# Reading substitutions in a minibinder against a DUF6378 protein

The target, a DUF6378 domain-containing protein: MSQDILEEAAEILNGDRREAYGGVKQSFSNLSRMWTLILGHDVTPSQVCLCMIGLKITREINCHKRDNLVDLAGYSKLLSMLEGDEDIPHVGPATTEDRNT

The starting binder, 94 residues long: MSEEERLKKEAVEALDELLDSAFKYGVLDPRIDKLAAKRRKALQNFMAVSKLPKKEVLKIIKKVVIKNFKKHGLDPKEAEEMIDGMQDLVKIYA

Modelled complex:
């Protein structure tokens, strides 16, 4: 049974490398702060994810590795979490509930 | 020692000191802010006289970060990946 890259990325996000969603946001805030210190320019957590996506694309162009694709899927999910796409409280909650209902 | 080499040394030492402080106190501790400002100025001073392309400056930074992370017991492969990921930001913020 071949392992799906989406399943593998999800396992990594839910495994011991990633904690609850709140822990992921805090870890990326600390990481973006570290990047800011090193570069001397403000860096957001979303920019960190975008840069890591770009790195995996560059590495895949140079040489195919399945792990690059797993990482791309993982960072894409992390970016969605950092942007709040999945559980963002809406200013108008009735509008959100209408869509879900 | 040339002015460029002196400024490079100051920029490298400021980064190493900043990272040591970040590991000691945490990246959010206010005591880091003075060292962060010192590091930013040291880098700006070096860049003002250096003819190196920005990609070569990033290689210098990469060596400092990897050595510092190894000193603090972190995986140098993770440090390398982090610095490699920064390349697009270096192009933008040049």

The target's site comprises helical residues from Gln26 to Leu39, a loop from Gly40 to Val43, and further helical residues from Gln47 to Arg59. It offers hydrophobic side chains such as Trp35, Leu37, Ile38 and Met52 alongside positively charged Arg33, Lys56 and Arg59.

All structures and binding outcomes here are computed, not measured. Each variant is built on, and compared with, the best design so far, called the incumbent. Substitutions always refer to the binder.

## G85A

Gly85, in the binder's fourth helix, only grazes the target's Trp35, Cys51, Met52 and Leu55. Is G85A predicted to be good or bad for binding?

Good, and the variant becomes the incumbent. Ala85 rests against the target's Cys51, while the binder's Glu81 and Met86 reach the target's Leu55 and Val43, respectively. The methyl group probably fills a small gap, and alanine also suits a helix better than glycine does.

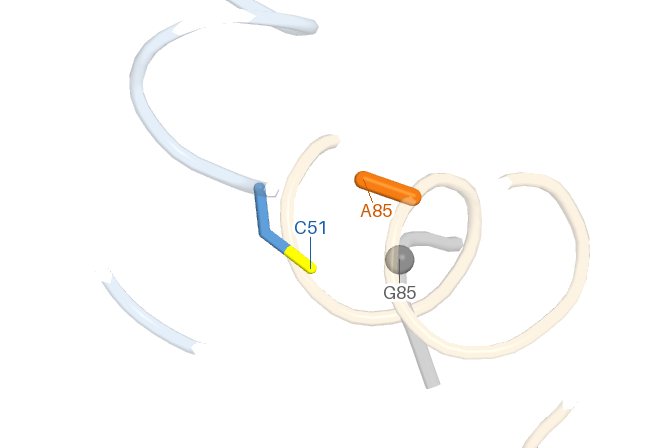
G85A beside the target's Cys51, with the old side chain gray, the new one orange and target residues blue. These views use one predicted model apiece and draw its polar contacts as dashes; only those that persist from model to model count as bonds in the text.

## L18F + L28F + H72N

The binder's Leu18, in the first helix, lies against the target's Leu37. Its loop residue Leu28 brushes the target's Gln26, Asn30 and Arg33, and its third-helix His72 has no steady partner. With these substitutions, is predicted binding tightened or loosened?

Loosened greatly, by the look of it, so the incumbent stays. The variant cannot be placed on the target with confidence, which leaves no contacts to show which substitution is responsible.

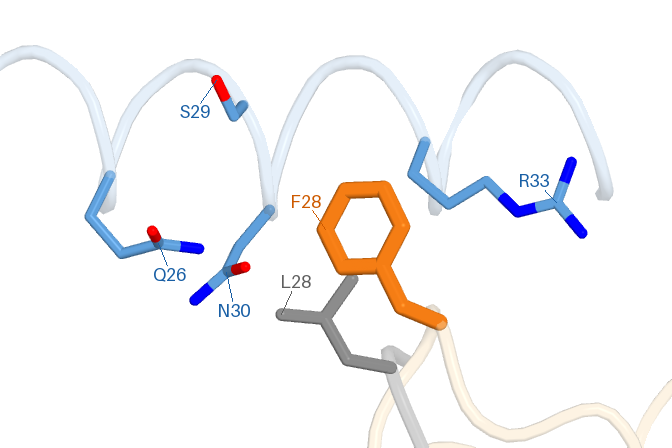
L28F with the target's Gln26, Ser29, Asn30 and Arg33.

## L28F + L43K + M82Q

Besides the lightly engaged Leu28, this variant changes second-helix Leu43, which has no steady target contact, and fourth-helix Met82, which meets the target's Trp35, Cys51, Met52 and Leu55. Is modelled complex formation favoured or disfavoured?

Favoured, and all three are carried forward. Phe28 lies against the target's Ser29 and Arg33, and Lys43 hydrogen-bonds to the backbone of the target's Leu39. Gln82 touches the target's Leu31 and hydrogen-bonds to its Trp35. An aromatic ring beside arginine and well-placed polar groups could each help, but their shares cannot be separated.

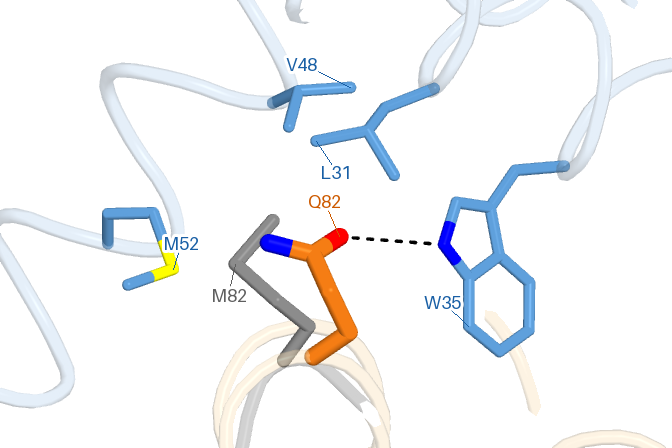
M82Q among the target's Leu31, Trp35, Val48 and Met52.

## K77E + I83M + A94L

In the binder's fourth helix, Lys77 has no steady partner and Ile83 touches the target's Trp35. Terminal Ala94 skims the target's Leu39. Could these substitutions give a tighter hold?

Yes, a tighter hold is predicted, and this is the new incumbent. The three positions engage the target much as before, although the binder's Tyr93 now reaches the target's Val43. The contacts do not clearly explain the gain.

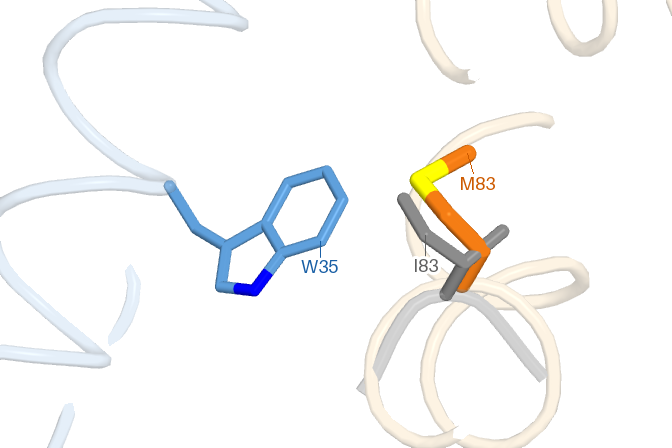
I83M next to the target's Trp35.

## L18F

The binder's Leu18 still lies against the target's Leu37. Is phenylalanine here, on its own, expected to be good or bad for binding?

Bad, so leucine stays. Phe18 reaches both Leu37 and Ile38 of the target, but the binder's Phe23, Arg40 and Lys43 lose their respective links to the target's Met34, Gly40 and Leu39 backbone. The ring may win local contact at the cost of disturbing the wider fit.

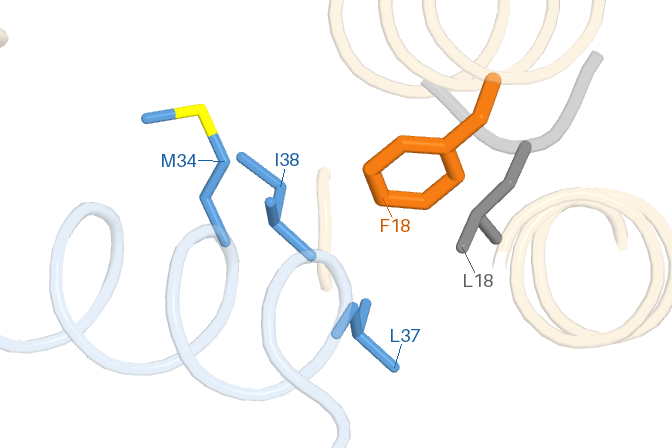
L18F with the target's Met34, Leu37 and Ile38.

## L18F + F69Y + M86A

Along with Leu18, this variant changes third-helix Phe69, which touches the target's Met34, and fourth-helix Met86, which spans the target's Trp35, Val48 and Cys51. Is modelled binding tightened or loosened?

Loosened, it appears, and the incumbent stands. Phe18 keeps the target's Leu37, Tyr69 has no steady partner, and Ala86 reaches only Trp35. The hydrogen bond from the binder's Gln82 also disappears. Lost hydrophobic contact is a plausible cause, though L18F is unfavourable even alone.

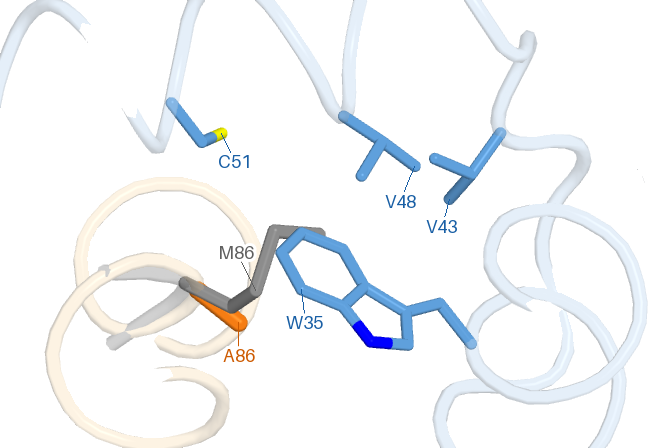
M86A with the target's Trp35, Val43, Val48 and Cys51.

## L18Y + A85I + L89K

Leu18 is changed again, with two fourth-helix residues: Ala85, now against the target's Cys51, Met52 and Leu55, and Leu89, against its Val43 and Cys51. Do the predictions favour or disfavour complex formation?

They strongly disfavour it, and nothing is kept. No reliable bound arrangement emerges. Crowding at positions 18 and 85 and a charge on a hydrophobic patch at 89 are all possible reasons.

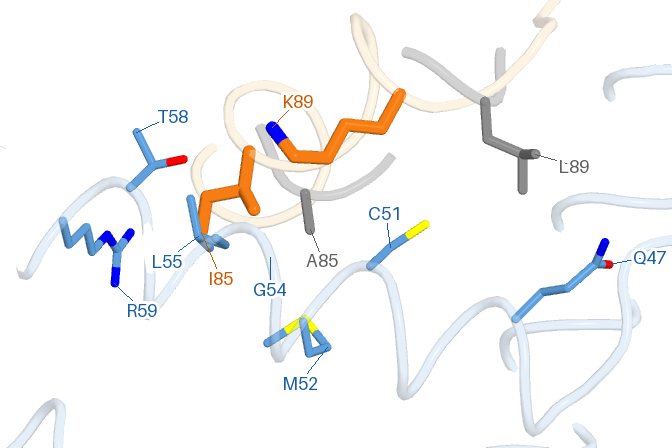
A85I and L89K, laid onto the incumbent's pose, near the target's Gln47, Cys51, Met52 and Leu55.

## V27L

The binder's loop residue Val27 touches the target's Asn30 and Arg33, with a backbone hydrogen bond to the latter. Could V27L tighten the hold?

No, the predicted hold stays similar, and valine remains. Leu27 keeps the hydrogen bond and the target's Asn30, while its side chain trades Arg33 for Met34. The binder's Phe28 loses the target's Ser29. Contacts seem to be exchanged without net benefit.

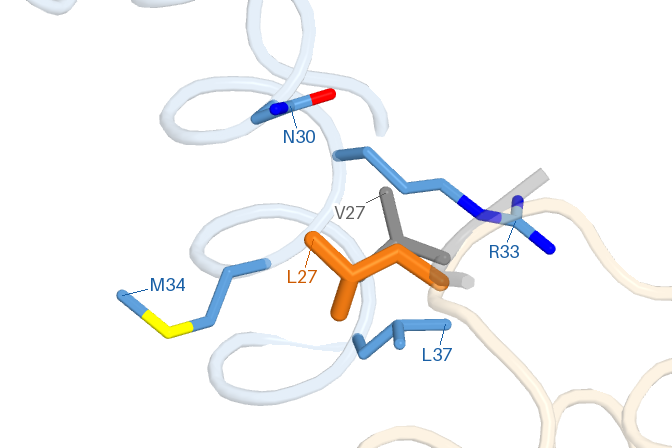
V27L with the target's Asn30, Arg33, Met34 and Leu37.

## R40F + Q82Y + A85F

The binder's Arg40, in the second helix, hydrogen-bonds to the backbone of the target's Gly40. Gln82 bonds to the target's Trp35, and Ala85 sits against its Cys51, Met52 and Leu55. Are aromatic replacements predicted to be good or bad for binding?

Very bad, so the incumbent is unchanged. Both hydrogen bonds vanish. Tyr82 meets the target's Trp35 and Leu55, and Phe85 its Cys51, Gly54 and Leu55, but the binder's Leu89 and Tyr93 lose contact with the target's loop. The rings may prop the fourth helix away.

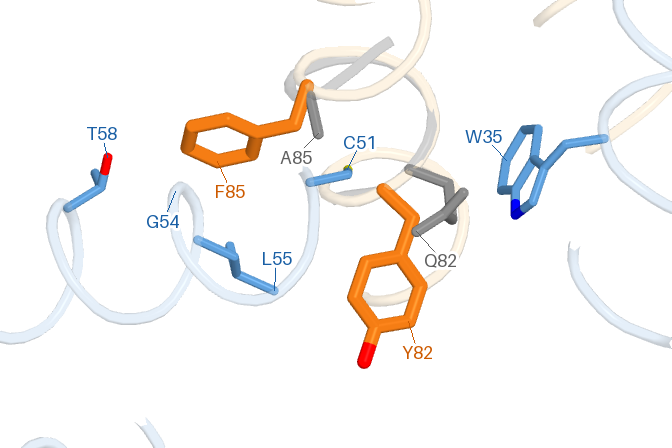
A85F and Q82Y with the target's Trp35, Cys51, Gly54, Leu55 and Thr58.

## R39Y

The binder's Arg39, in the second helix, hydrogen-bonds to the backbone of the target's Ile38. With R39Y, is computed binding tightened or loosened?

Seemingly neither, and arginine stays. Tyr39 leans on that isoleucine instead, while the binder's Tyr93 loses the target's Val43. Ring contact may roughly compensate for the lost bond.

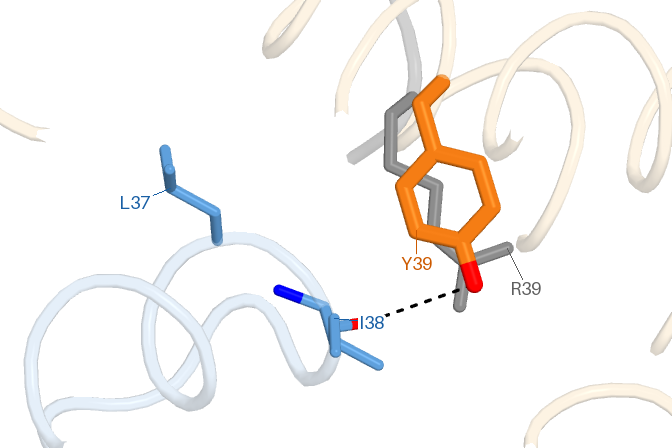
R39Y beside the target's Leu37 and Ile38.

## F28Y + F69W + M86A

The binder's Phe28 lies against the target's Ser29 and Arg33, Phe69 against its Met34, and Met86 across its Trp35, Val48 and Cys51. Is complex formation favoured or disfavoured by these substitutions?

Disfavoured in the prediction, so none is adopted. Tyr28 adds hydrogen bonding to the target's Ser29 and Trp69 keeps Met34, but Ala86 again loses Val48 and Cys51. The added bonding may be too little to offset that gap.

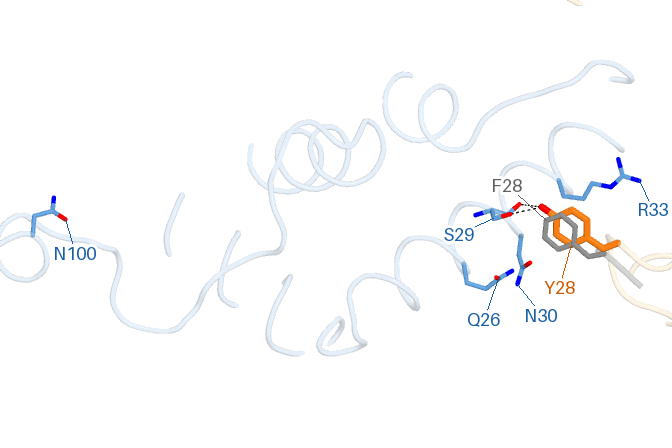
F28Y with the target's Gln26, Ser29, Asn30 and Arg33.

## L19S + E81W + M86W

First-helix Leu19 touches the target's Ile38. Fourth-helix Glu81 forms salt bridges with the target's Lys56 and Arg59, and Met86 covers its patch around Trp35. Could this variant hold the target more tightly?

No, a far looser hold is predicted, and the incumbent remains. Ser19 scarcely reaches the target's Ile38. Trp81 finds the target's Cys51 backbone, Gly54, Leu55 and Thr58 but cannot form salt bridges. Trp86 spreads widely, while the binder's Ala85 loses the target's Met52 and Leu55. Bulk seems a poor substitute for matched charge and close fit.

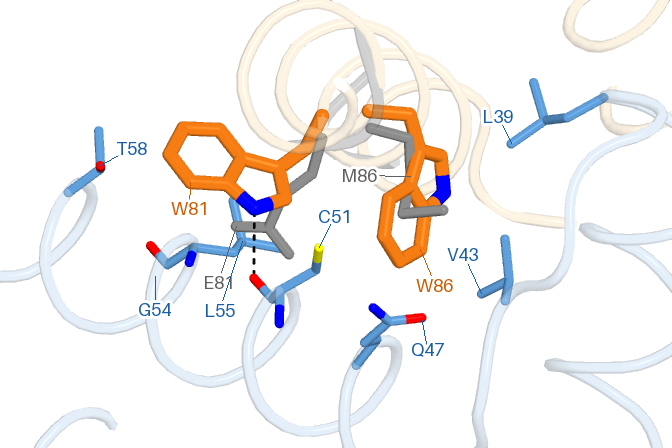
M86W and E81W with target residues including Val43, Cys51, Leu55 and Thr58.

## A85V + M86L + Y93F

The binder's Ala85 and Met86 flank the target's Cys51, while Tyr93, further along the same helix, meets the target's Leu39, His41 and Val43. Are these conservative substitutions expected to be good or bad for binding?

Very bad, and they are dropped. The binder shifts on the target: Val85 loses the target's Met52, Leu86 loses its Val48, and Phe93 merely brushes its Gln47. This face appears to need particular shapes as well as hydrophobicity, though no single substitution can be blamed.

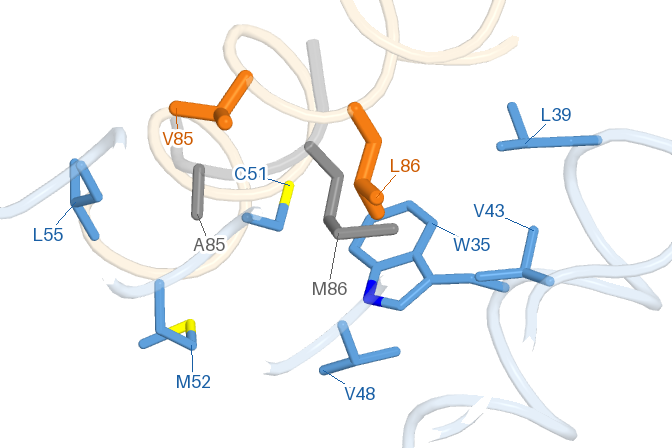
M86L and A85V with target residues including Trp35, Val48, Cys51 and Met52.

## F28L + I32V + Q82M

Phe28, against the target's Ser29 and Arg33, and Gln82, bonded to its Trp35, revert to their starting residues. Second-helix Ile32, touching the target's Leu37, is shortened. Is predicted binding tightened or loosened?

Loosened, by the look of it, so the incumbent stays. Val32 keeps its partner, but Leu28 loses the target's Ser29, and Met82 touches Trp35 and Met52 without the hydrogen bond. This fits a benefit from Phe28 or Gln82 without isolating either.

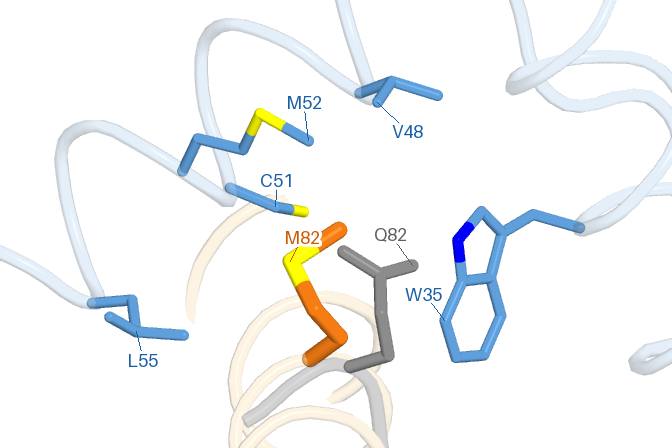
Q82M among the target's Trp35, Val48, Cys51, Met52 and Leu55.

## E78F

The binder's Glu78, in the fourth helix, has no steady target contact. Is complex formation favoured or disfavoured by E78F?

Neither; modelled formation is essentially unaffected, and glutamate stays. Phe78 reaches the target's Leu31, but this contact may be too peripheral to matter.

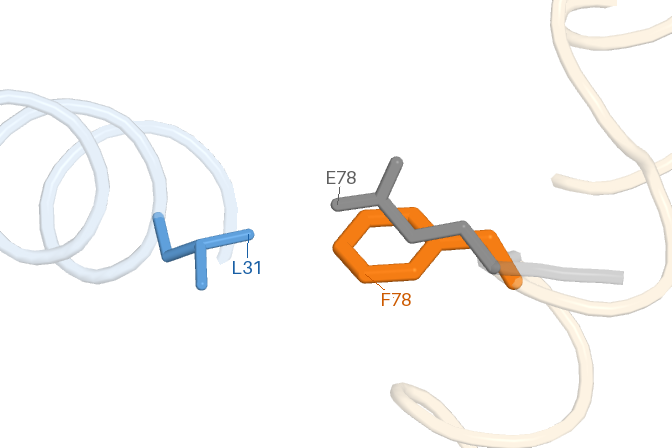
E78F beside the target's Leu31.

## F28Y + K55S + M86A

Phe28 faces the target's Ser29 and Arg33, and Met86 its Trp35, Val48 and Cys51. The binder's Lys55, in the third helix, has no steady partner. Could these substitutions tighten the hold?

No, the computed hold is looser, and the incumbent stands. Tyr28 bonds to the backbone of the target's Ser29, Ser55 stays unengaged, and Ala86 retains only Trp35. Every variant with M86A fares worse, which suggests methionine's reach matters, although it is never changed alone.

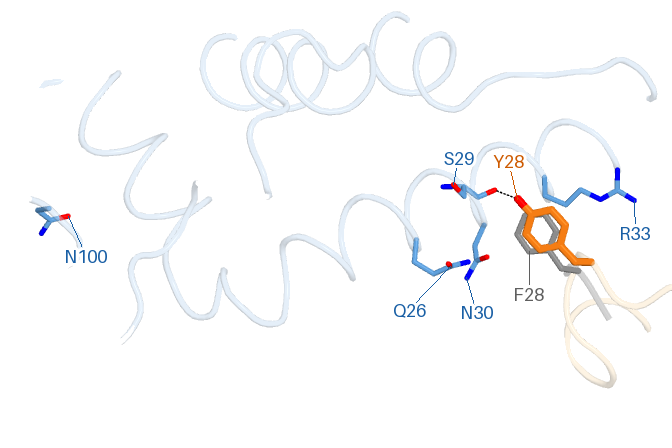
F28Y near the target's Gln26, Ser29, Asn30 and Arg33.

## L18P + V27D + F28Y

The binder's Leu18 rests on the target's Leu37, while Val27 and Phe28 both meet its Arg33. Are these substitutions predicted to be good or bad for binding?

Very bad, and none is retained. Pro18 and Asp27 make only glancing contact, Tyr28 has no steady partner, and the backbone hydrogen bond to the target's Arg33 is gone. The binder's Arg39 and Lys43 lose their bonds too. Proline may distort the first helix, and aspartate forms no compensating salt bridge.

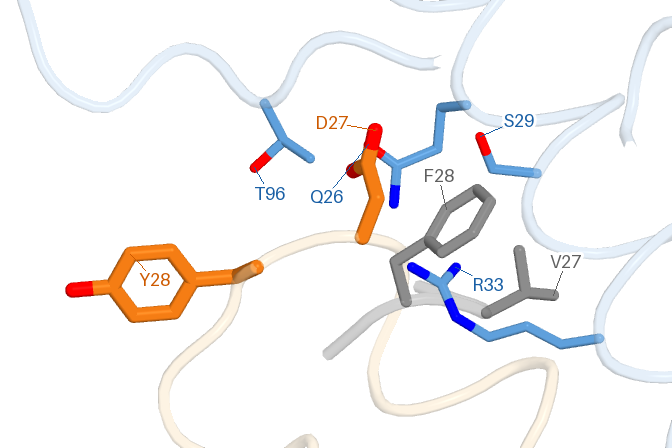
V27D and F28Y with the target's Gln26, Ser29, Arg33 and Thr96.

## What this target wants from a binder

The best design carries L28F + L43K + K77E + M82Q + I83M + G85A + A94L and is predicted to bind far better than the start, with a confidently modelled interface.

Its sequence: MSEEERLKKEAVEALDELLDSAFKYGVFDPRIDKLAAKRRKAKQNFMAVSKLPKKEVLKIIKKVVIKNFKKHGLDPEEAEEQMDAMQDLVKIYL

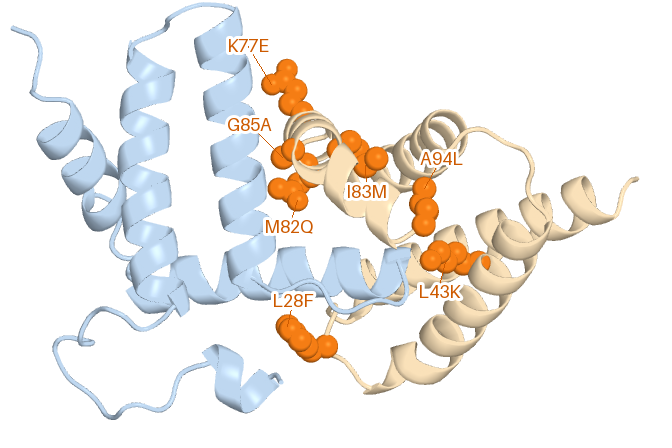
The final complex, with the target pale blue, the binder pale orange and side chains that differ from the start as orange spheres.

The predictions favour a closely fitted fourth helix. It has small Ala85 against the target's Cys51, Met52 and Leu55, long and flexible Met86 across its Trp35, Val48 and Cys51, and hydrophobic Leu89 and aromatic Tyr93 at its Val43. Acidic Glu81 matches the target's Lys56 and Arg59, and polar Gln82 bonds to its Trp35.

Elsewhere, the favoured binder has aliphatic Leu18 and Leu19 on the target's Leu37 and Ile38, and valine or leucine at 27 with Phe28 beside the target's Arg33. Long, basic Arg40 and Lys43 bond to the target's backbone. Binder positions 39 and 78 tolerate aromatic residues without predicted gain.

The predictions argue against phenylalanine at binder position 18. Less directly, since these substitutions come in combination, they argue against anything larger than alanine at 85, replacing Met86, removing the charge at 81, or adding charge at 27 or 89. A new local contact tends to be a poor bargain when it loosens the surrounding fit.